# Fitting a nanobody to an archaeal winged helix

Our target today is an ArnR1-like winged helix-turn-helix domain-containing protein from Archaea, possibly just one domain of it. The site is a mostly helical surface, mixing hydrophobic and charged side chains, with an adjoining N-terminal loop.

Here is the target: MSEPSFSVDASVLIGEGGVKLLIALRMGATTIEEVARLSGLNERVARAKFNTLQELGLVKEKEGRITLSSKGKTILEEVILECLRT

And here is our starting nanobody: QVQLQESGGGLVQPGGSLRLSCAASGRTDSIDTVSWFRQAPGKEREFVAVARWRGDRTFYADSVQGRFTVSRDDAKNTVYLQMNSLKPEDTAVYYCAIRVLGPYGDDYLYWGQGTQVTVSS

Co-folded model of the target and the binder:
């Protein structure tokens, strides 16, 4: 691997469902309902996945709106770059 | 459904080493990843390392890269965190956590009870 800024496998931290949730947030979702719709998950499952990502510091919630944290944006960019390289 | 038991914490001098263990019991066939986190008094829980439960993919926090290594004993359903070149800043309660895949595409994060690591002269 010749690019020093590229993570080995950042998606390991968040899993496939975590990636789908982060992508939904990047696409503009701000509620669990919107995330569920974009990810194909029911709202209970989407909430559970959000909670795990929040415990990891990758997402945040304020007044019912959910967003990527700065760490979440960085991890998602690394995952996307890894997918494009392969 | 899954129970976690950390062990291996203790008091160690700077520059020393410890190996933490995280033993999983119960339904371990649905575990996706094992992670290590740590929490120092008055601070937020901080990511340390993650590994796939099966396979060889790992990811480490910058602060521990090159000093800490995750390994597994699949026969014992146990994950280890080898901590070398320990510094006072590594003092914290260390938690293992697993991400379990649910039957409906959901996942859950289960936390162990923690083991204290203290790095002090």
């Amino acid at each position: 691997m010749s690019e020093p800024s590229f993570s080995v496998d950042a998606s390991v931290l968040i899993g496939e469902g975590g990636v789908k949730l982060l992508i939904a947030l990047r696409m503009g979702a701000t509620t669990i309902e919107e995330v569920a719709r974009l990810s194909g998950l029911n709202e209970r499952v989407a909430r559970a996945k959000f909670n795990t990502l929040q415990e990891l510091g990758l997402v945040k919630e304020k007044e019912g709106r959910i967003t990527l944290s700065s760490k979440g944006k960085t991890i998602l960019e690394e995952v996307i770059l890894e997918c494009l390289r392969t | 459904q899954v129970q976690l038991q950390e062990s291996g914490g203790g008091l160690v001098q700077p520059g020393g080493s410890l190996r933490l263990s995280c033993a999983a019991s119960g339904r371990t066939d649905s575990i996706d990843t094992v992670s290590w986190f740590r929490q120092a008094p008055g601070k937020e829980r901080e990511f340390v390392a993650v590994a796939r439960w099966r396979g060889d993919r790992t990811f480490y926090a910058d602060s521990v890269q090159g000093r800490f290594t995750v390994s597994r004993d699949d026969a014992k359903n146990t994950v280890y965190l080898q901590m070398n070149s320990l510094k006072p800043e590594d003092t914290a309660v260390y938690y293992c956590a697993i991400r379990v895949l649910g039957p409906y595409g959901d996942d859950y994060l289960y936390w162990g009870q923690g083991t204290q690591v203290t790095v002090s002269s």

Every structure and outcome you'll hear about is computed rather than measured, with each substitution's effect inferred from how a prediction model rates the interface. Numbering runs sequentially along each chain, not by an antibody scheme.

At the start, nanobody Phe47, Val50, Arg52 and Arg99 gather around target Val12 and Leu13, while CDR3 runs along the helix carrying target Lys49 and Thr52. Each round alters the best design so far and is compared with it.

## Round 1: CDR1 and CDR3

All told, the Asp32Asn/Gly105Val/Asp106Ile/Leu109Phe variant is predicted to bind more weakly. Beforehand, Gly105's backbone hydrogen-bonds to target Lys49, Asp106 rests on target Val45, Leu109 meets target Thr52, and Asp32 has no lasting contact. The variant has no reliable pose, and we can't single out a culprit.

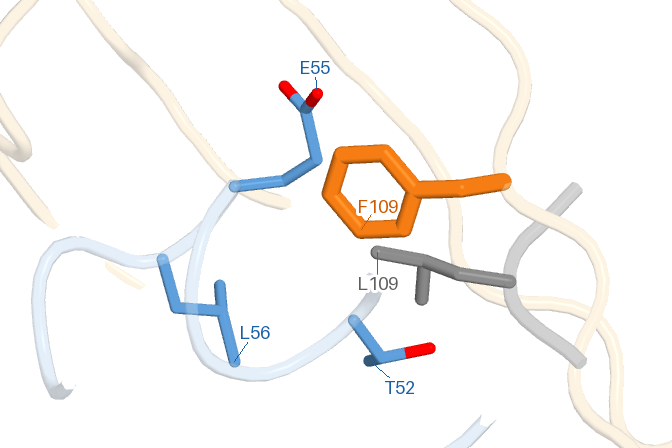
Leu109Phe beside target Thr52, Glu55 and Leu56, with the old side chain gray, the new one orange and target residues blue. The close-ups each come from a single predicted structure, whose polar contacts are dashed; the description keeps to bonds found in a majority of the models.

## Round 2: Position 104

Our model suggests that Tyr104Arg hinders recognition of the target. This CDR3 tyrosine only grazes target Val45, and the arginine version can't be placed confidently, so the contacts don't tell us why.

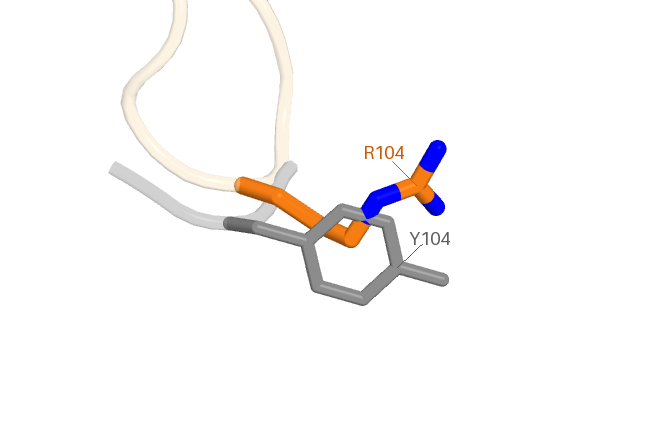
Tyr104Arg, with no target residue close enough to draw.

## Round 3: Position 108

What Tyr108Asp does, basically, is reduce predicted binding. Tyr108, in CDR3, just brushes target Thr52, and aspartate leaves the pose uncertain. Perhaps a short acid supports this loop poorly.

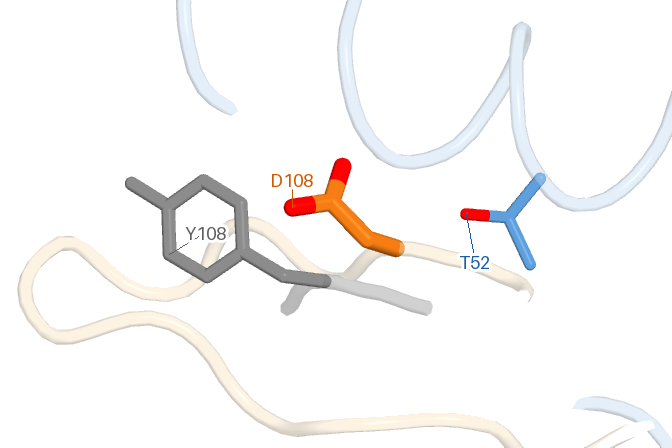
Tyr108Asp near target Thr52.

## Round 4: Position 33

All told, we expect the Thr33Phe variant to bind more weakly. This CDR1 threonine lightly touches target Val12. No dependable pose emerges with phenylalanine, whose ring may need more room than there is.

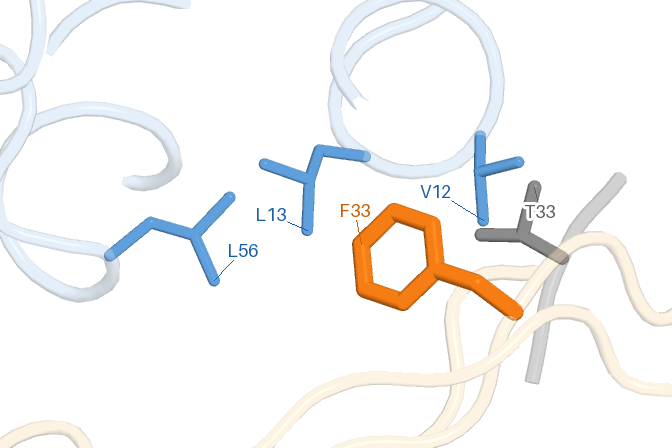
Thr33Phe with target Val12, Leu13 and Leu56.

## Round 5: CDR1 and CDR3

Our model suggests that Asp29Phe/Thr33Phe/Tyr104His/Leu109Tyr hinders recognition. The first three original residues touch little or nothing, while Leu109 lies against target Thr52. The new pose is unresolved. Thr33Phe already hurts alone, but the others may contribute.

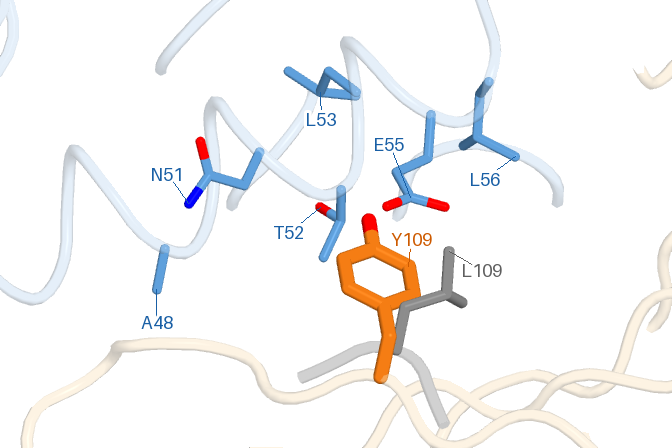
Leu109Tyr, laid onto the earlier pose, near target Thr52, Glu55 and Leu56.

## Round 6: Position 59

What Phe59Tyr does is boost predicted binding, and we carry it forward. The CDR2 phenylalanine only skims target Asp9 and Ala10. Tyrosine settles against both, plus target Val8 and Ile75, and hydrogen-bonds to target Glu78. Elsewhere, nanobody Leu109 gains contact with target Glu55.

Notice how little we've added: one hydroxyl. It plausibly finds a polar partner at the edge of the patch and helps seat the ring.

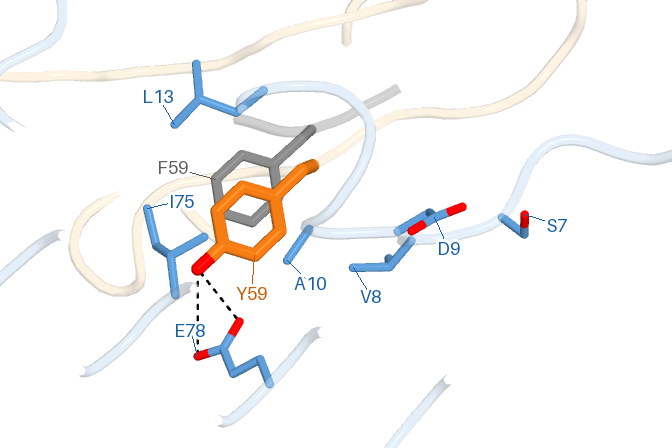
Phe59Tyr among target Val8, Asp9, Ala10, Ile75 and Glu78.

## Round 7: Position 56

All told, the Asp56Gly variant is predicted to bind far more weakly. This CDR2 aspartate has no steady target contact, yet glycine leaves us without a trustworthy pose. Extra backbone flexibility is one possible reason.

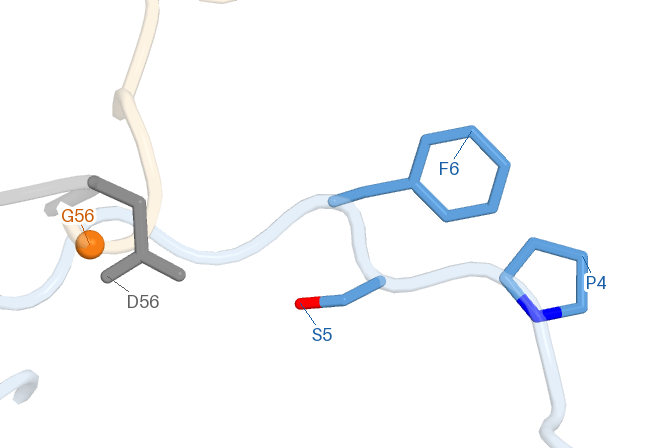
Asp56Gly near target Pro4, Ser5 and Phe6.

## Round 8: Position 55

Our model suggests that Gly55Lys severely hinders recognition. Nanobody Gly55 also makes no regular contact, and the lysine variant finds no convincing placement. The CDR2 turn may need a backbone shape that glycine adopts most easily.

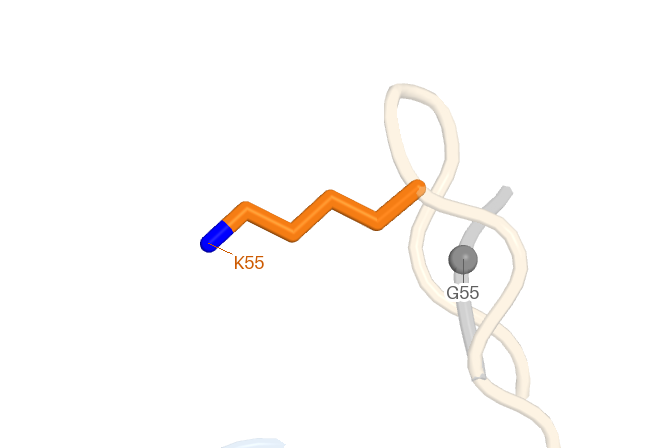
Gly55Lys, with no target residue near enough to show.

## Round 9: Position 33

What Thr33Ile does, basically, is sharply reduce predicted binding. Threonine's light touch on target Val12 gives way to an uncertain pose. With phenylalanine also unfavorable, I'd infer that this spot prefers something small or polar.

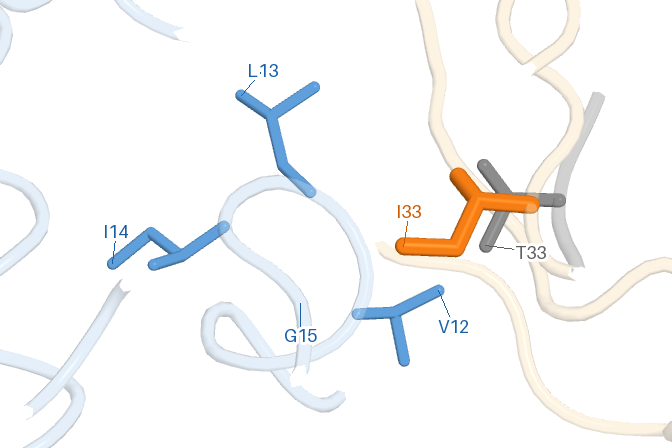
Thr33Ile, overlaid on the earlier pose, with target Val12, Leu13, Ile14 and Gly15.

## Round 10: Position 56

All told, the Asp56Met variant binds about the same in the model, so we keep aspartate. Methionine adds a faint touch on target Ser7, while the hydrogen bonds from Tyr59 to target Glu78 and Gly105 to target Lys49 disappear. So the charge seems dispensable, and glycine's problem may be having no side chain.

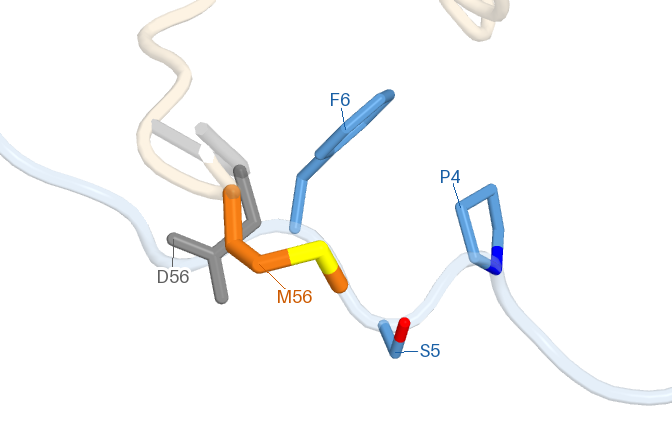
Asp56Met near target Pro4, Ser5 and Phe6.

## Round 11: Position 57

Our model suggests that Arg57Ser enhances recognition, and it joins the best design so far. The CDR2 arginine forms a salt bridge with target Asp9 and leans on target Val12, whereas serine merely grazes target Ser7 and Val12. Those lost contacts don't explain the gain, but they caution us against assuming that every salt bridge is needed.

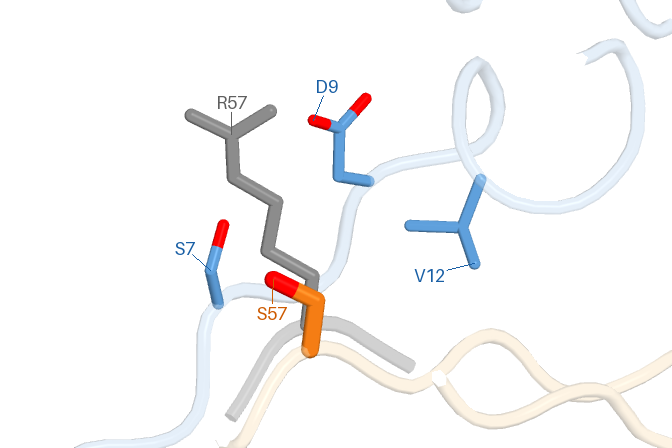
Arg57Ser with target Ser7, Asp9 and Val12.

## Round 12: Position 109

What Leu109Arg does is greatly reduce predicted binding. By now, this CDR3 leucine nestles against target Thr52, Glu55 and Leu56. Arginine might seem a partner for that glutamate, but it yields no reliable pose. The patch probably prefers a compact hydrophobic side chain.

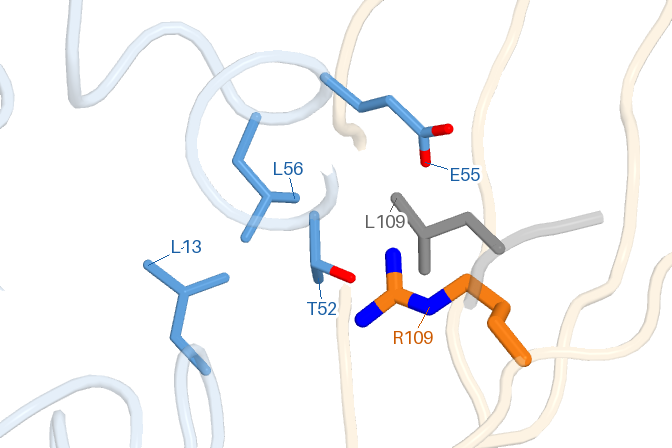
Leu109Arg among target Leu13, Thr52, Glu55 and Leu56.

## Round 13: All three CDRs

All told, we expect Thr33Asp/Thr58Lys/Tyr104Ile/Leu109Thr to bind much more weakly. Thr33 and Tyr104 start with only glancing contacts, but Thr58 makes backbone-to-backbone hydrogen bonds with target Ser7 and Asp9, and Leu109 covers its helical patch. Shrinking that leucine could be costly, though with no settled pose and several substitutions, we can't assign blame.

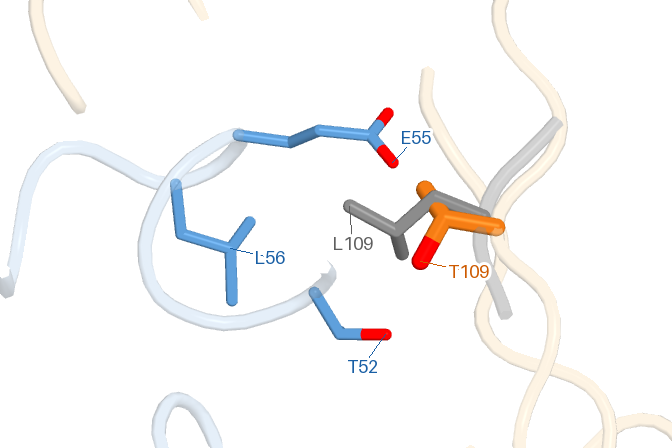
Leu109Thr, superimposed on the earlier pose, beside target Thr52, Glu55 and Leu56.

## Round 14: All three CDRs

Our model suggests that Ser35Leu/Ser57Arg/Leu101Ile/Tyr104Arg enhances recognition, and all four substitutions go forward.

In CDR1, Ser35 scarcely reaches target Leu13, while leucine makes a hydrophobic contact with target Leu56. The restored Arg57 regains target Asp9 and Val12 and hydrogen-bonds to target Ser11. Position 101 has no steady contact either way. Arg104 lies against target Arg44, with a backbone hydrogen bond, despite their like charges.

Elsewhere, Tyr59 gains packing on target Leu13 but loses it on Glu78, Asp107 packs against target Lys49 and Thr52, and Thr58 loses its backbone bonds. No single substitution gets the credit. Remember, arginine at 104 hurt on its own, and removing it at 57 helped, so context appears to matter.

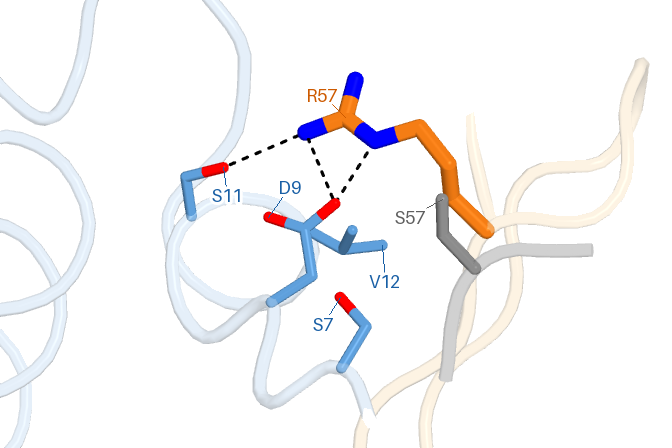
Ser57Arg with target Ser7, Asp9, Ser11 and Val12.

## Round 15: Position 108

What Tyr108Lys does, basically, is leave predicted binding about as it was, so tyrosine stays. Both side chains only brush target Thr52, which suggests the aromatic ring isn't essential.

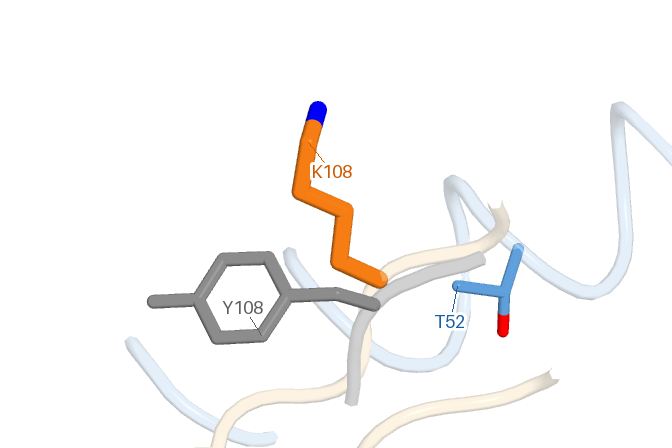
Tyr108Lys near target Thr52.

## Round 16: Position 108

All told, the Tyr108Val variant is predicted to bind far more weakly. The slight contact with target Thr52 can't explain that, and valine gives no dependable pose. Taking aspartate, lysine and valine together, longer side chains may support CDR3 better here.

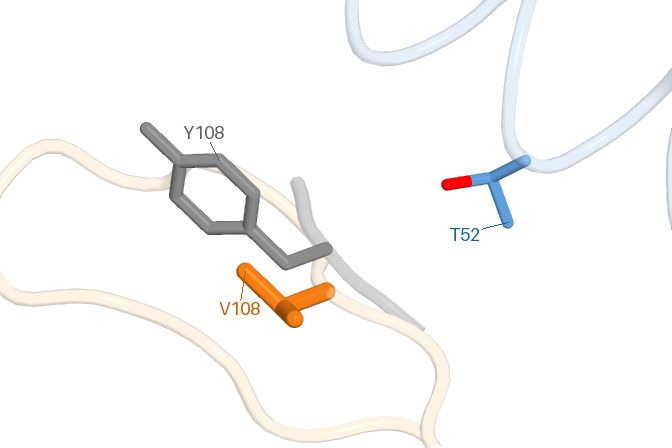
Tyr108Val beside target Thr52.

## Round 17: All three CDRs

Our model suggests that Leu35Ser/Thr58Val/Tyr59Lys/Gly105Glu strongly hinders recognition. Ser35 gives up target Leu56. Lys59 keeps only target Asp9, losing tyrosine's hydrophobic contacts and its bond to target Glu78. Positions 58 and 105 remain marginal.

Arg57 also loses its bonds to target Asp9 and Ser11, and Arg104 its bond to target Arg44. Thr33 gains packing on target Val12, and nanobody Glu44 pairs with target Lys71, but these apparently don't compensate. Losing the tyrosine is a plausible cause, though it isn't isolated.

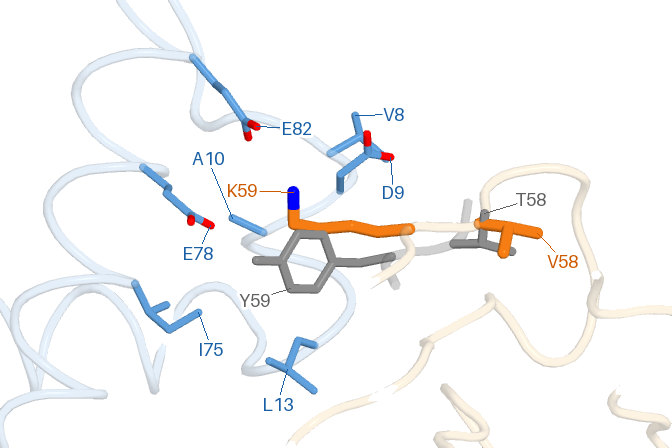
Tyr59Lys and Thr58Val, with target Val8, Asp9, Ala10, Leu13, Ile75 and Glu78.

## Round 18: CDR2 and CDR3

What Arg57Lys/Thr58Val/Gly105Val/Asp107Leu does is sharply reduce predicted binding. Thr58 and Gly105 are only lightly engaged, but Arg57 and Asp107 form salt bridges with target Asp9 and Lys49, respectively. Leucine can't replace that negative charge, which may matter, although the variant can't be placed well enough to check.

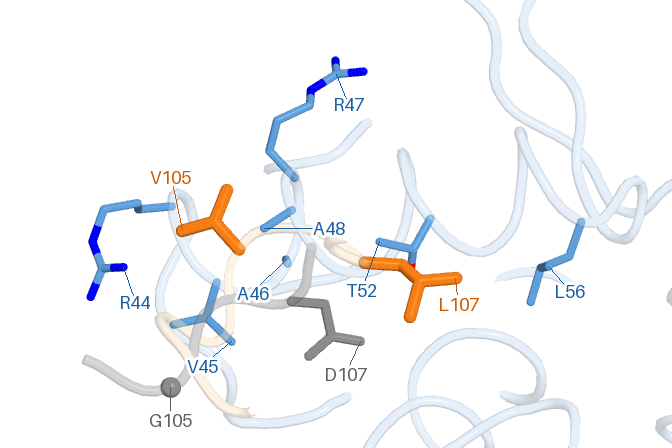
Asp107Leu and Gly105Val, laid onto the earlier pose, near target Arg44, Val45, Ala48 and Thr52.

## Round 19: CDR2 and CDR3

All told, we expect Tyr59Lys/Asp106Met/Asp107Tyr/Tyr108His to bind much more weakly. It removes Tyr59's ring, the acids paired with target Arg44 and Lys49, and the peripheral Tyr108. No confident complex results, and any of these changes could contribute.

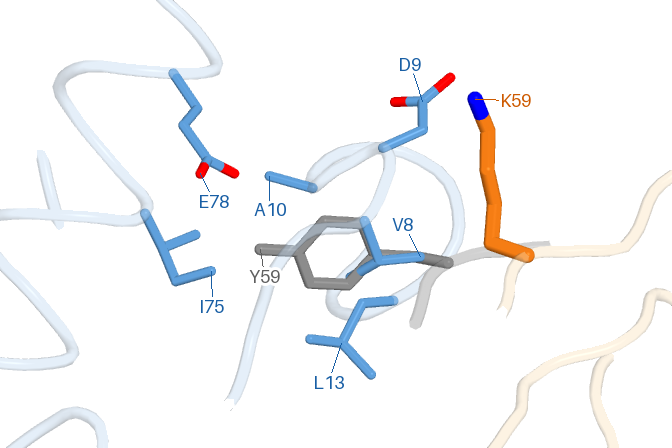
Tyr59Lys among target Val8, Asp9, Ala10, Leu13, Ile75 and Glu78.

## What this target wants

The best design overall comes from round 14 and differs from the start by Ser35Leu/Phe59Tyr/Leu101Ile/Tyr104Arg. It is predicted to bind far better than the start, with a moderately confident interface.

Here is its sequence: QVQLQESGGGLVQPGGSLRLSCAASGRTDSIDTVLWFRQAPGKEREFVAVARWRGDRTYYADSVQGRFTVSRDDAKNTVYLQMNSLKPEDTAVYYCAIRVIGPRGDDYLYWGQGTQVTVSS

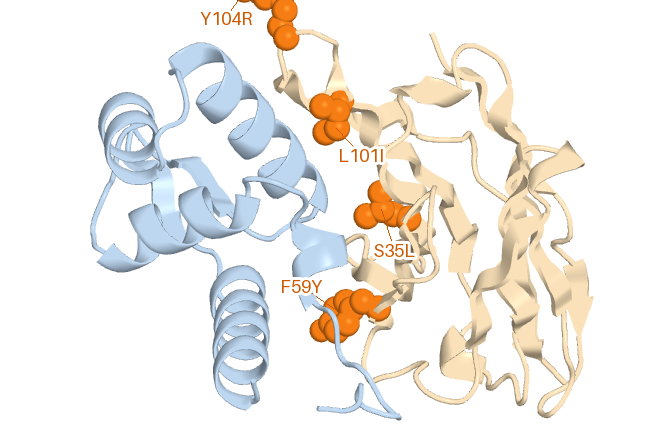
The final complex, with the target pale blue, the nanobody pale orange and side chains that differ from the start as orange spheres.

So what do the predictions favor? First, tyrosine at nanobody position 59, with its ring against target Val8 through Ala10, Leu13 and Ile75, and its hydroxyl toward Glu78. Second, hydrophobic cover: nanobody Phe47 and Val50 on target Leu13, and nanobody Leu35, Phe37, Leu109 and Trp111 around target Leu56. Arg99 adds hydrogen bonds to the backbone of target Val12 and Leu13.

Third, they appear to favor acids at 106 and 107, facing target Arg44 and Lys49, though neither is tested alone. Arginines at 57 and 104 suit the final combination but aren't general rules.

As for what to avoid, the predictions argue against larger hydrophobic residues at nanobody position 33, lysine at 55, glycine at 56, aspartate or valine at 108, and arginine at 109. Most of these positions hardly touch the target, so take care with residues that may be shaping the loops.